Point mutations in a minibinder against a Haemophilus DUF3969 family protein

The starting design is a 93-residue helical minibinder that lies against a DUF3969 family protein from Haemophilus, mainly through its second helix. All structures and binding outcomes here are computed predictions, with no experimental support.

Target sequence: MKYMDPKYCSFTLDTVENCCNLILNIVLYSVDRDIAEKIVLDNLDSSVDELKYTSIISVGHIVRIDKRISFDIINKLELLKNSGQFLGAISDVFDDINLFCDK

Starting binder sequence: SEEVRKEIREVVEKLREKAKELGDNPTKEQLQNLGLQIKLLLAIMINLGVADDKEEAKEAIDRLSEIKNVKSEEERKAYLEEAQEILDELAKQ

The predicted pose of the binder on its target:
Amino acid sequence: MKYMDPKYCSFTLDTVENCCNLILNIVLYSVDRDIAEKIVLDNLDSSVDELKYTSIISVGHIVRIDKRISFDIINKLELLKNSGQFLGAISDVFDDINLFCDK
Amino acid sequence: SEEVRKEIREVVEKLREKAKELGDNPTKEQLQNLGLQIKLLLAIMINLGVADDKEEAKEAIDRLSEIKNVKSEEERKAYLEEAQEILDELAKQ
């Protein structure tokens, strides 16, 4: 499914899959980057594994697009790593952080 | 655009109906689902430039994100009331 462009909007909120697609759309297409980080930060704490996984993947997208990421998101990724969930995806995101974030 | 605003109104009304169906004793899981849907709607409205007050919408997202701090039945009811107030305000736009 093609991600929603802000100018070509049609959306639903009925399923976890649709919510995940909207998170990705917000991350990829939001002009206001603060909103992208807010939504991702919130969903890194989700009790729904698909939303949490999508949020981890979305940190990678943010880093590649914006070349920066908030400390709050890094901290939550570290907590998730310590909990043992999604270790491969989190490792890939830290690789992205190391490669693409400005100093 | 008017097409986008029409779709948003339809989503708002669906969420208002969902909130009413939760009744007087919502579970934390039900509130987390409702809160997520409202937050995504607010974020999309900001991205599309159709939110009447962008800063108010951002504050609403922050308020709805306090769900993990909601523990008592009284706090769950207050959260639902907050969600309903946000949806009622969106319905006026």

On binder helix 2, Leu36, Leu40, Ala43, Ile44 and Ile46 cover a hydrophobic target surface that includes Cys19, Leu22, Ile26, Ile35 and Ile39. Binder Gln37 hydrogen-bonds to the backbone of target Leu13, and helix 1 meets Phe11 in the same target loop. Helix 3 supplies charged partners for target residues including Asp32 and Lys38. Each step mutates the current lead, initially this design.

L48M is likely a wash for predicted binding. Binder Leu48, on helix 2, touches target Pro6, whereas methionine finds no lasting partner. The hydrogen bond from binder Ser65 to target Asp42 also disappears, suggesting that neither contact is critical.

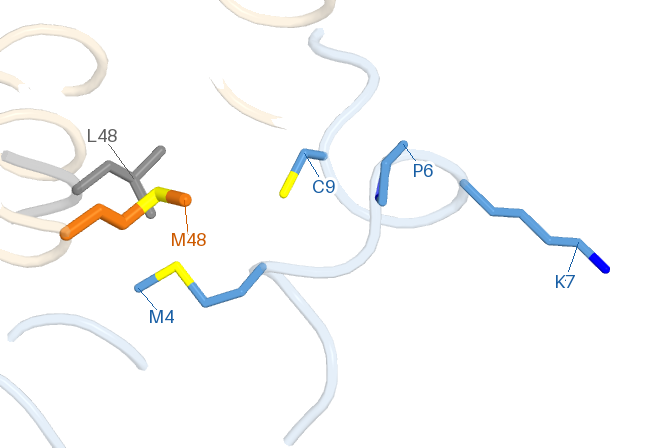
L48M near target Met4, Pro6 and Cys9, with the old side chain in gray, the new one in orange and target residues in blue. The close-ups each come from a single predicted structure, whose polar contacts are dashed; the text counts only contacts that most of the models share.

The bottom line on K39R is poorer predicted binding. Arginine keeps the salt bridge that this helix 2 lysine makes with target Asp42, but binder Leu36 loses target Cys19 and binder Ser65 loses its hydrogen bond. The bulkier guanidinium group may be hard to accommodate without disturbing its neighbors.

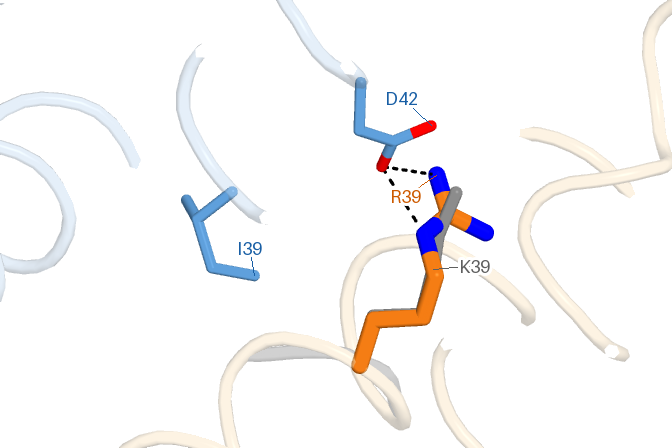
K39R with target Ile39 and Asp42.

In summary, V4I is a neutral change in the model. Neither valine nor the slightly larger isoleucine engages the target consistently from this helix 1 position, and the starting design remains the current lead.

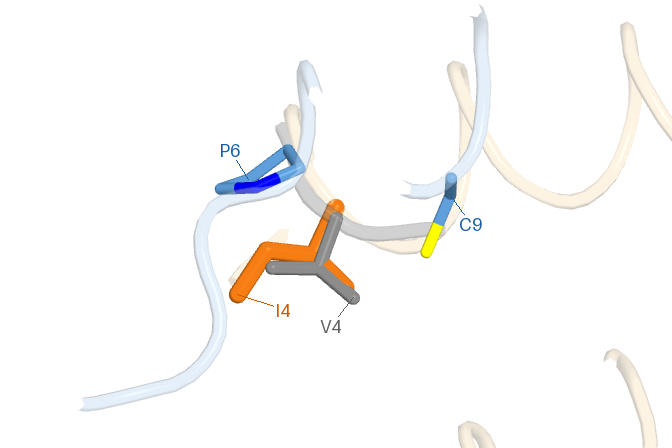
V4I with target Pro6 and Cys9.

If K39T were made, binding would be expected to improve. The binder trades its salt bridge to target Asp42 for a threonine resting against target Ile39. Elsewhere, binder Ala43 loses contact with that isoleucine, binder Lys54 no longer leans on target Asp32, and binder Lys58 loses its bridge to target Asp34. Taken with the arginine result, this suggests that a compact side chain, offering a methyl group to the hydrophobic surface, fits better here than a long cation. The K39T design becomes the current lead.

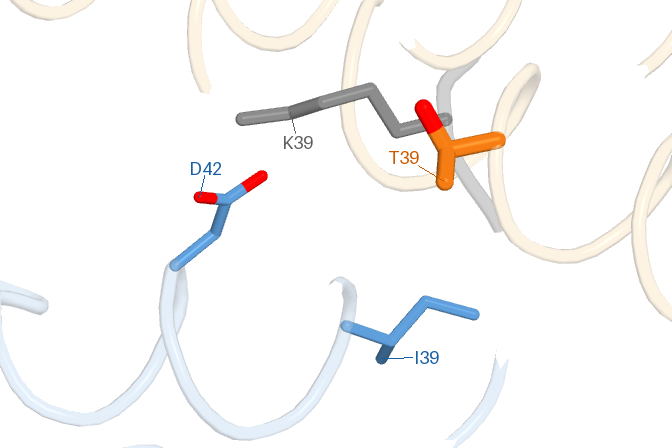
K39T with target Ile39 and Asp42.

If E7D is introduced, binding is predicted to stay about the same. Binder Glu7, on helix 1, has no stable partner, while the shorter aspartate touches target Phe11. A carboxylate probably gains little from an aromatic neighbor.

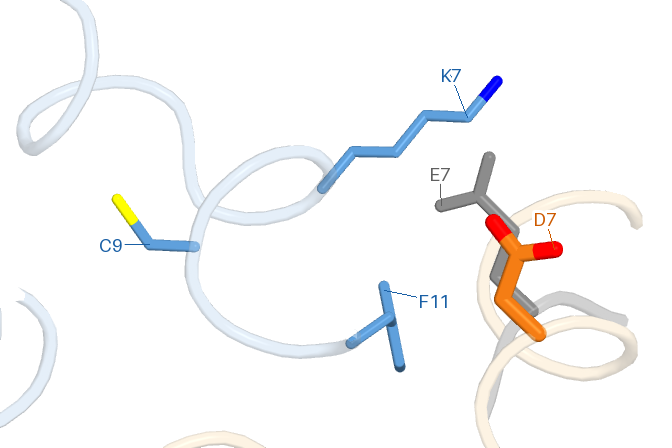
E7D with target Lys7, Cys9 and Phe11.

L41F is likely to make no difference to modelled binding. Binder Leu41, on helix 2, only grazes target Phe11. Phenylalanine settles against it, and binder Leu15 gains contact with target Leu13. The contacts do not explain why this extra hydrophobic packing brings no benefit.

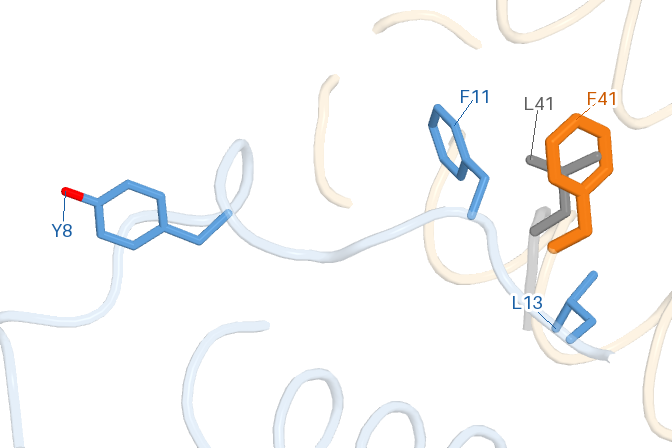
L41F with target Tyr8, Phe11 and Leu13.

The bottom line on I44V is that predicted binding is unaffected. In the current lead, binder Ile44 lies against target Leu22 and Ile26. Valine keeps Leu22 and exchanges Ile26 for target Phe11, while binder Glu7 picks up target Ser10. Either branched hydrophobic residue appears to serve at this helix 2 site.

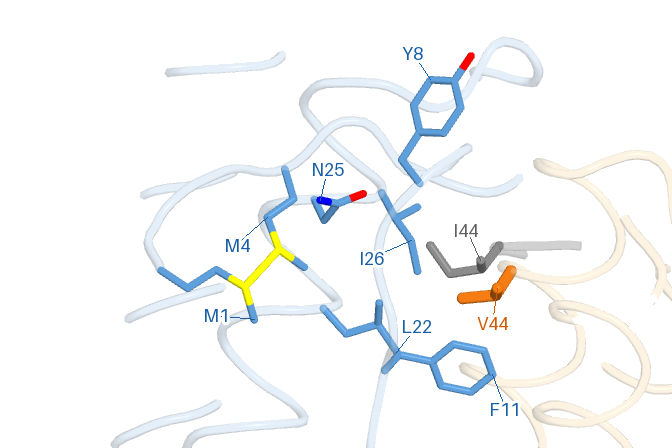
I44V with target Phe11, Leu22 and Ile26.

In summary, E7K is computed to be neutral. Lysine reaches target Cys9 and Phe11, which the glutamate does not engage, but the salt bridge between binder Asp62 and target Lys38 is lost. The changes may offset each other, or both may matter little.

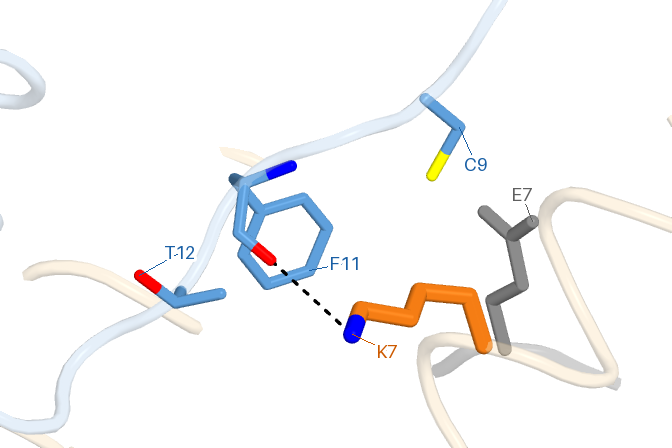
E7K with target Cys9, Phe11 and Thr12.

If K54N were made, predicted binding would probably be untouched. Binder Lys54, on helix 3, forms a salt bridge with target Asp32, and the shorter, uncharged asparagine makes no persistent contact. The bridge seems dispensable, perhaps because water competes well for both charges.

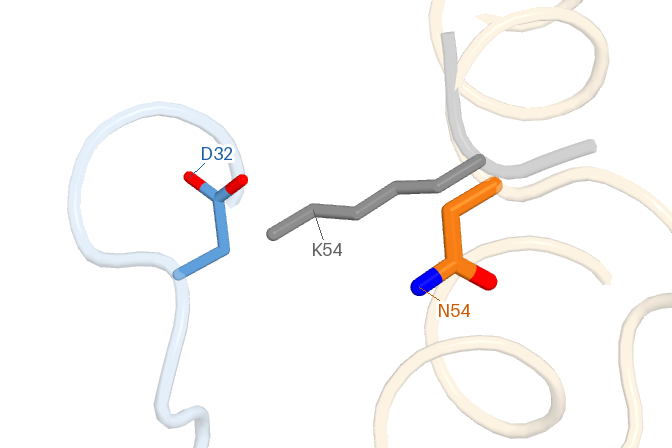
K54N with target Asp32.

If K54R is introduced, binding is expected to remain much as it is. Arginine preserves the positive charge and the bridge to target Asp32. Binder position 54 thus tolerates both keeping and removing this pairing, and the current lead retains lysine.

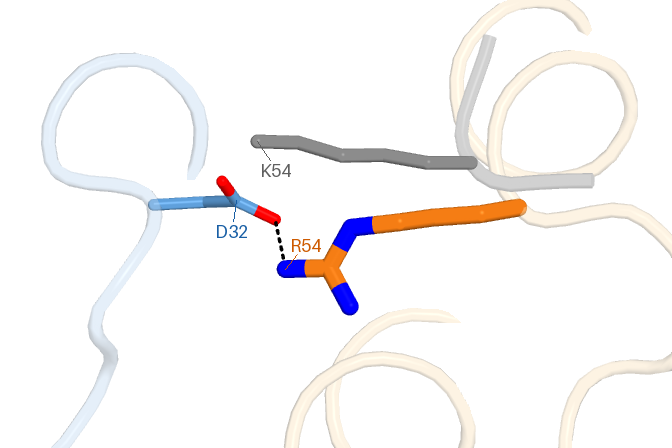
K54R with target Asp32.

V11N is likely a wash, by prediction. Binder Val11, on helix 1, has no firm hold on the target in the current lead. Asparagine hydrogen-bonds to the backbone of target Phe11 and touches both it and target Leu13, while binder Ser65 regains its bond to target Asp42. The cost of stripping water from the amide may cancel these gains.

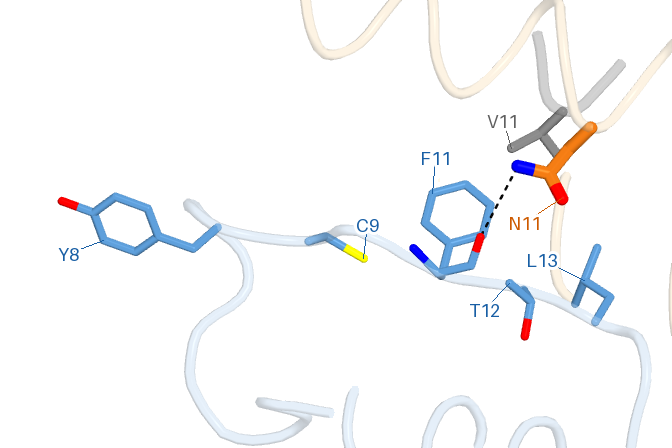
V11N with target Phe11, Thr12 and Leu13.

The bottom line on N47I is weaker predicted binding. Binder Asn47, on helix 2, rests against target Ser30. Isoleucine keeps that contact and adds target Met4 and Ile26, so wider contact alone is not enough. A branched, nonpolar side chain may be a poor match for the partly polar surroundings of the serine.

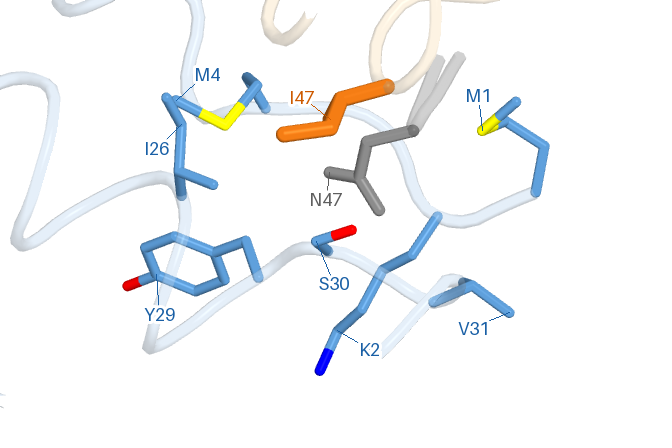
N47I with target Met4, Ile26 and Ser30.

In summary, Q84R is a neutral change in predicted binding. The position lies on binder helix 4, away from the interface, where neither glutamine nor arginine reaches the target.

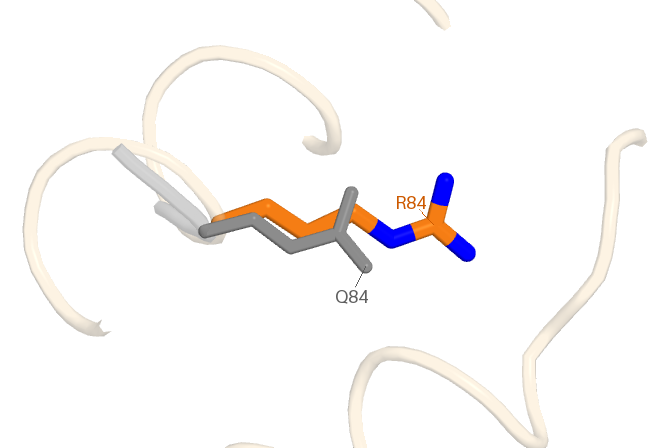
Q84R, with no target residue close enough to be drawn.

If L48K were made, modelled binding would probably be unchanged. Binder Leu48 has no sustained target contact in the current lead, and lysine acquires none. As with methionine earlier, the position appears permissive.

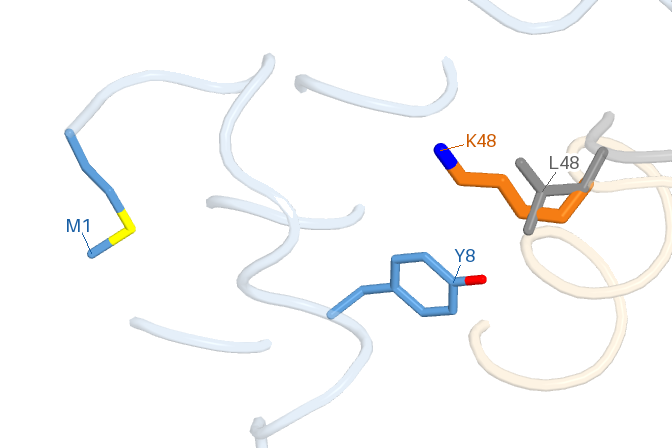
L48K with target Met1 and Tyr8.

If L40V is introduced, binding is predicted to weaken greatly. Binder Leu40, central to the helix 2 face, nestles among target Cys19, Leu22 and Ile39. With valine the binder shifts on the target, and the side chain meets target Phe11, Leu22 and Ile26. Binder Leu36 gains target Ile23 and binder Asn47 gains target Met4, but binder Ile44 loses target Leu22 and binder Lys58 loses target Ile35. Valine is shorter and branches nearer the backbone, so it probably cannot fill the space through which leucine holds the helix in place.

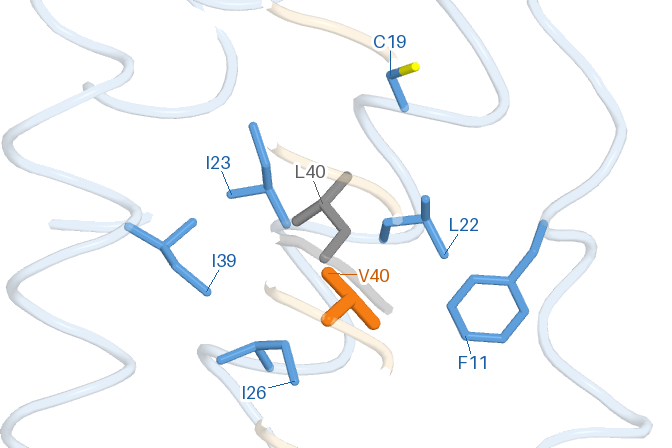
L40V with target Phe11, Cys19, Leu22, Ile26 and Ile39.

D62N is likely to leave predicted binding level. Replacing this helix 3 carboxylate with an amide reduces a salt bridge with target Lys38 to a glancing contact. Binder Lys68 meanwhile comes against target Asp42 and bridges to target Asp45, which may compensate.

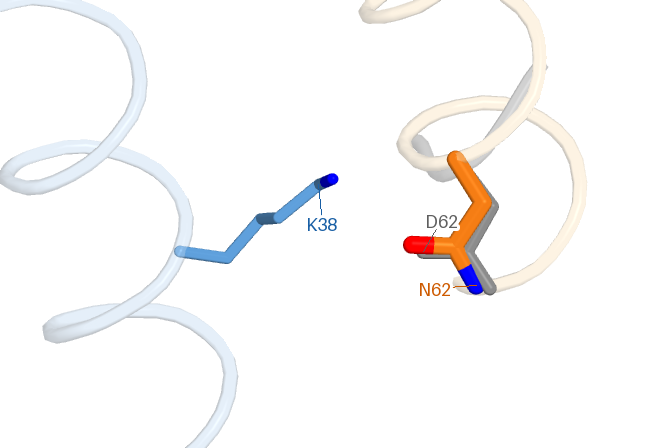
D62N with target Lys38.

The bottom line on L41I is no real change in computed binding. Isoleucine gives up the leucine's faint contact with target Phe11 and finds no replacement. Since phenylalanine is also neutral, binder position 41 seems to contribute little. The current lead still carries only K39T.

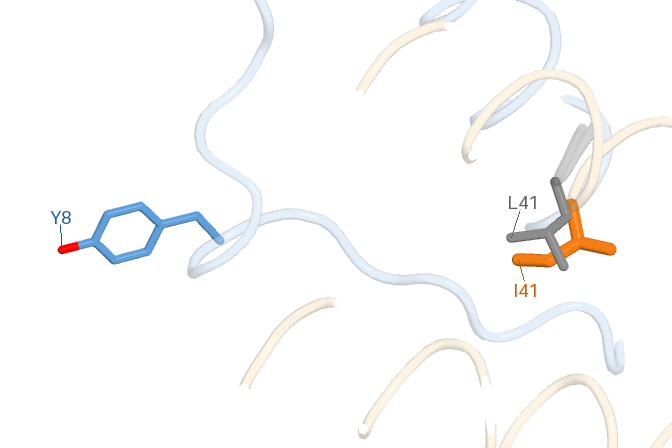
L41I with target Tyr8.

In summary, N47Q is a predicted improvement. Where binder Asn47 touches only target Ser30, glutamine also lies against target Tyr29 and hydrogen-bonds to target Asn25. Its extra methylene probably brings the amide within reach of a polar partner, a bond that the isoleucine side chain cannot form. The mutation is kept.

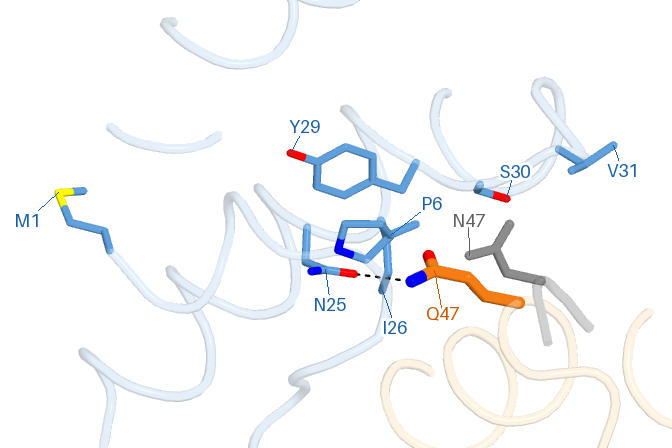
N47Q with target Asn25, Tyr29 and Ser30.

The best design overall combines K39T and N47Q. Its predicted binding is far better than that of the starting design, and its interface is modelled with confidence.

Final binder sequence: SEEVRKEIREVVEKLREKAKELGDNPTKEQLQNLGLQITLLLAIMIQLGVADDKEEAKEAIDRLSEIKNVKSEEERKAYLEEAQEILDELAKQ

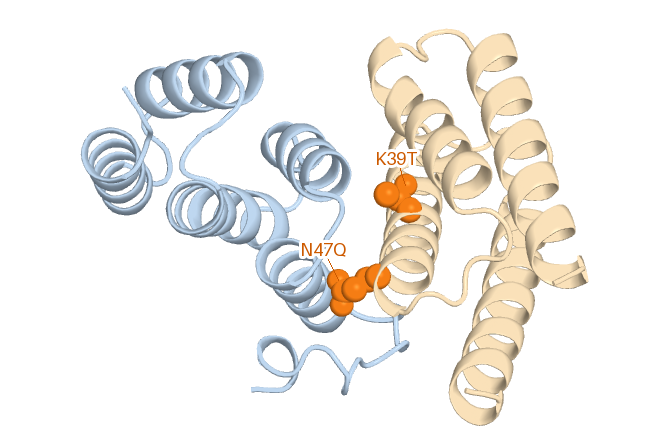
The whole final complex, with the target in pale blue, the binder in pale orange and the side chains changed by K39T and N47Q as orange spheres.

Against this target, the predictions favor a helix with a hydrophobic face and well-placed polar side chains along its edges. Binder position 40 appears to need the reach of leucine toward target Cys19, Leu22 and Ile39. Binder Leu36, Ala43 and Ile46, none varied here, complete that face with isoleucine or valine at position 44. At the edges, the predictions favor a compact threonine at binder position 39, against target Ile39, and a long amide at position 47, reaching target Asn25 and Tyr29. Binder Gln37, also unvaried, holds the backbone of target Leu13.

On helix 3, binder Lys58, Asp62 and Ser65 pair with target Asp32, Lys38 and Asp42, respectively, although removing the charge at binder position 54 or 62 is tolerated. Extra contact with the target's Phe11 loop from binder position 7, 11 or 41 brings no predicted gain. The changes to avoid are arginine at binder position 39, isoleucine at 47 and, above all, shortening Leu40 to valine.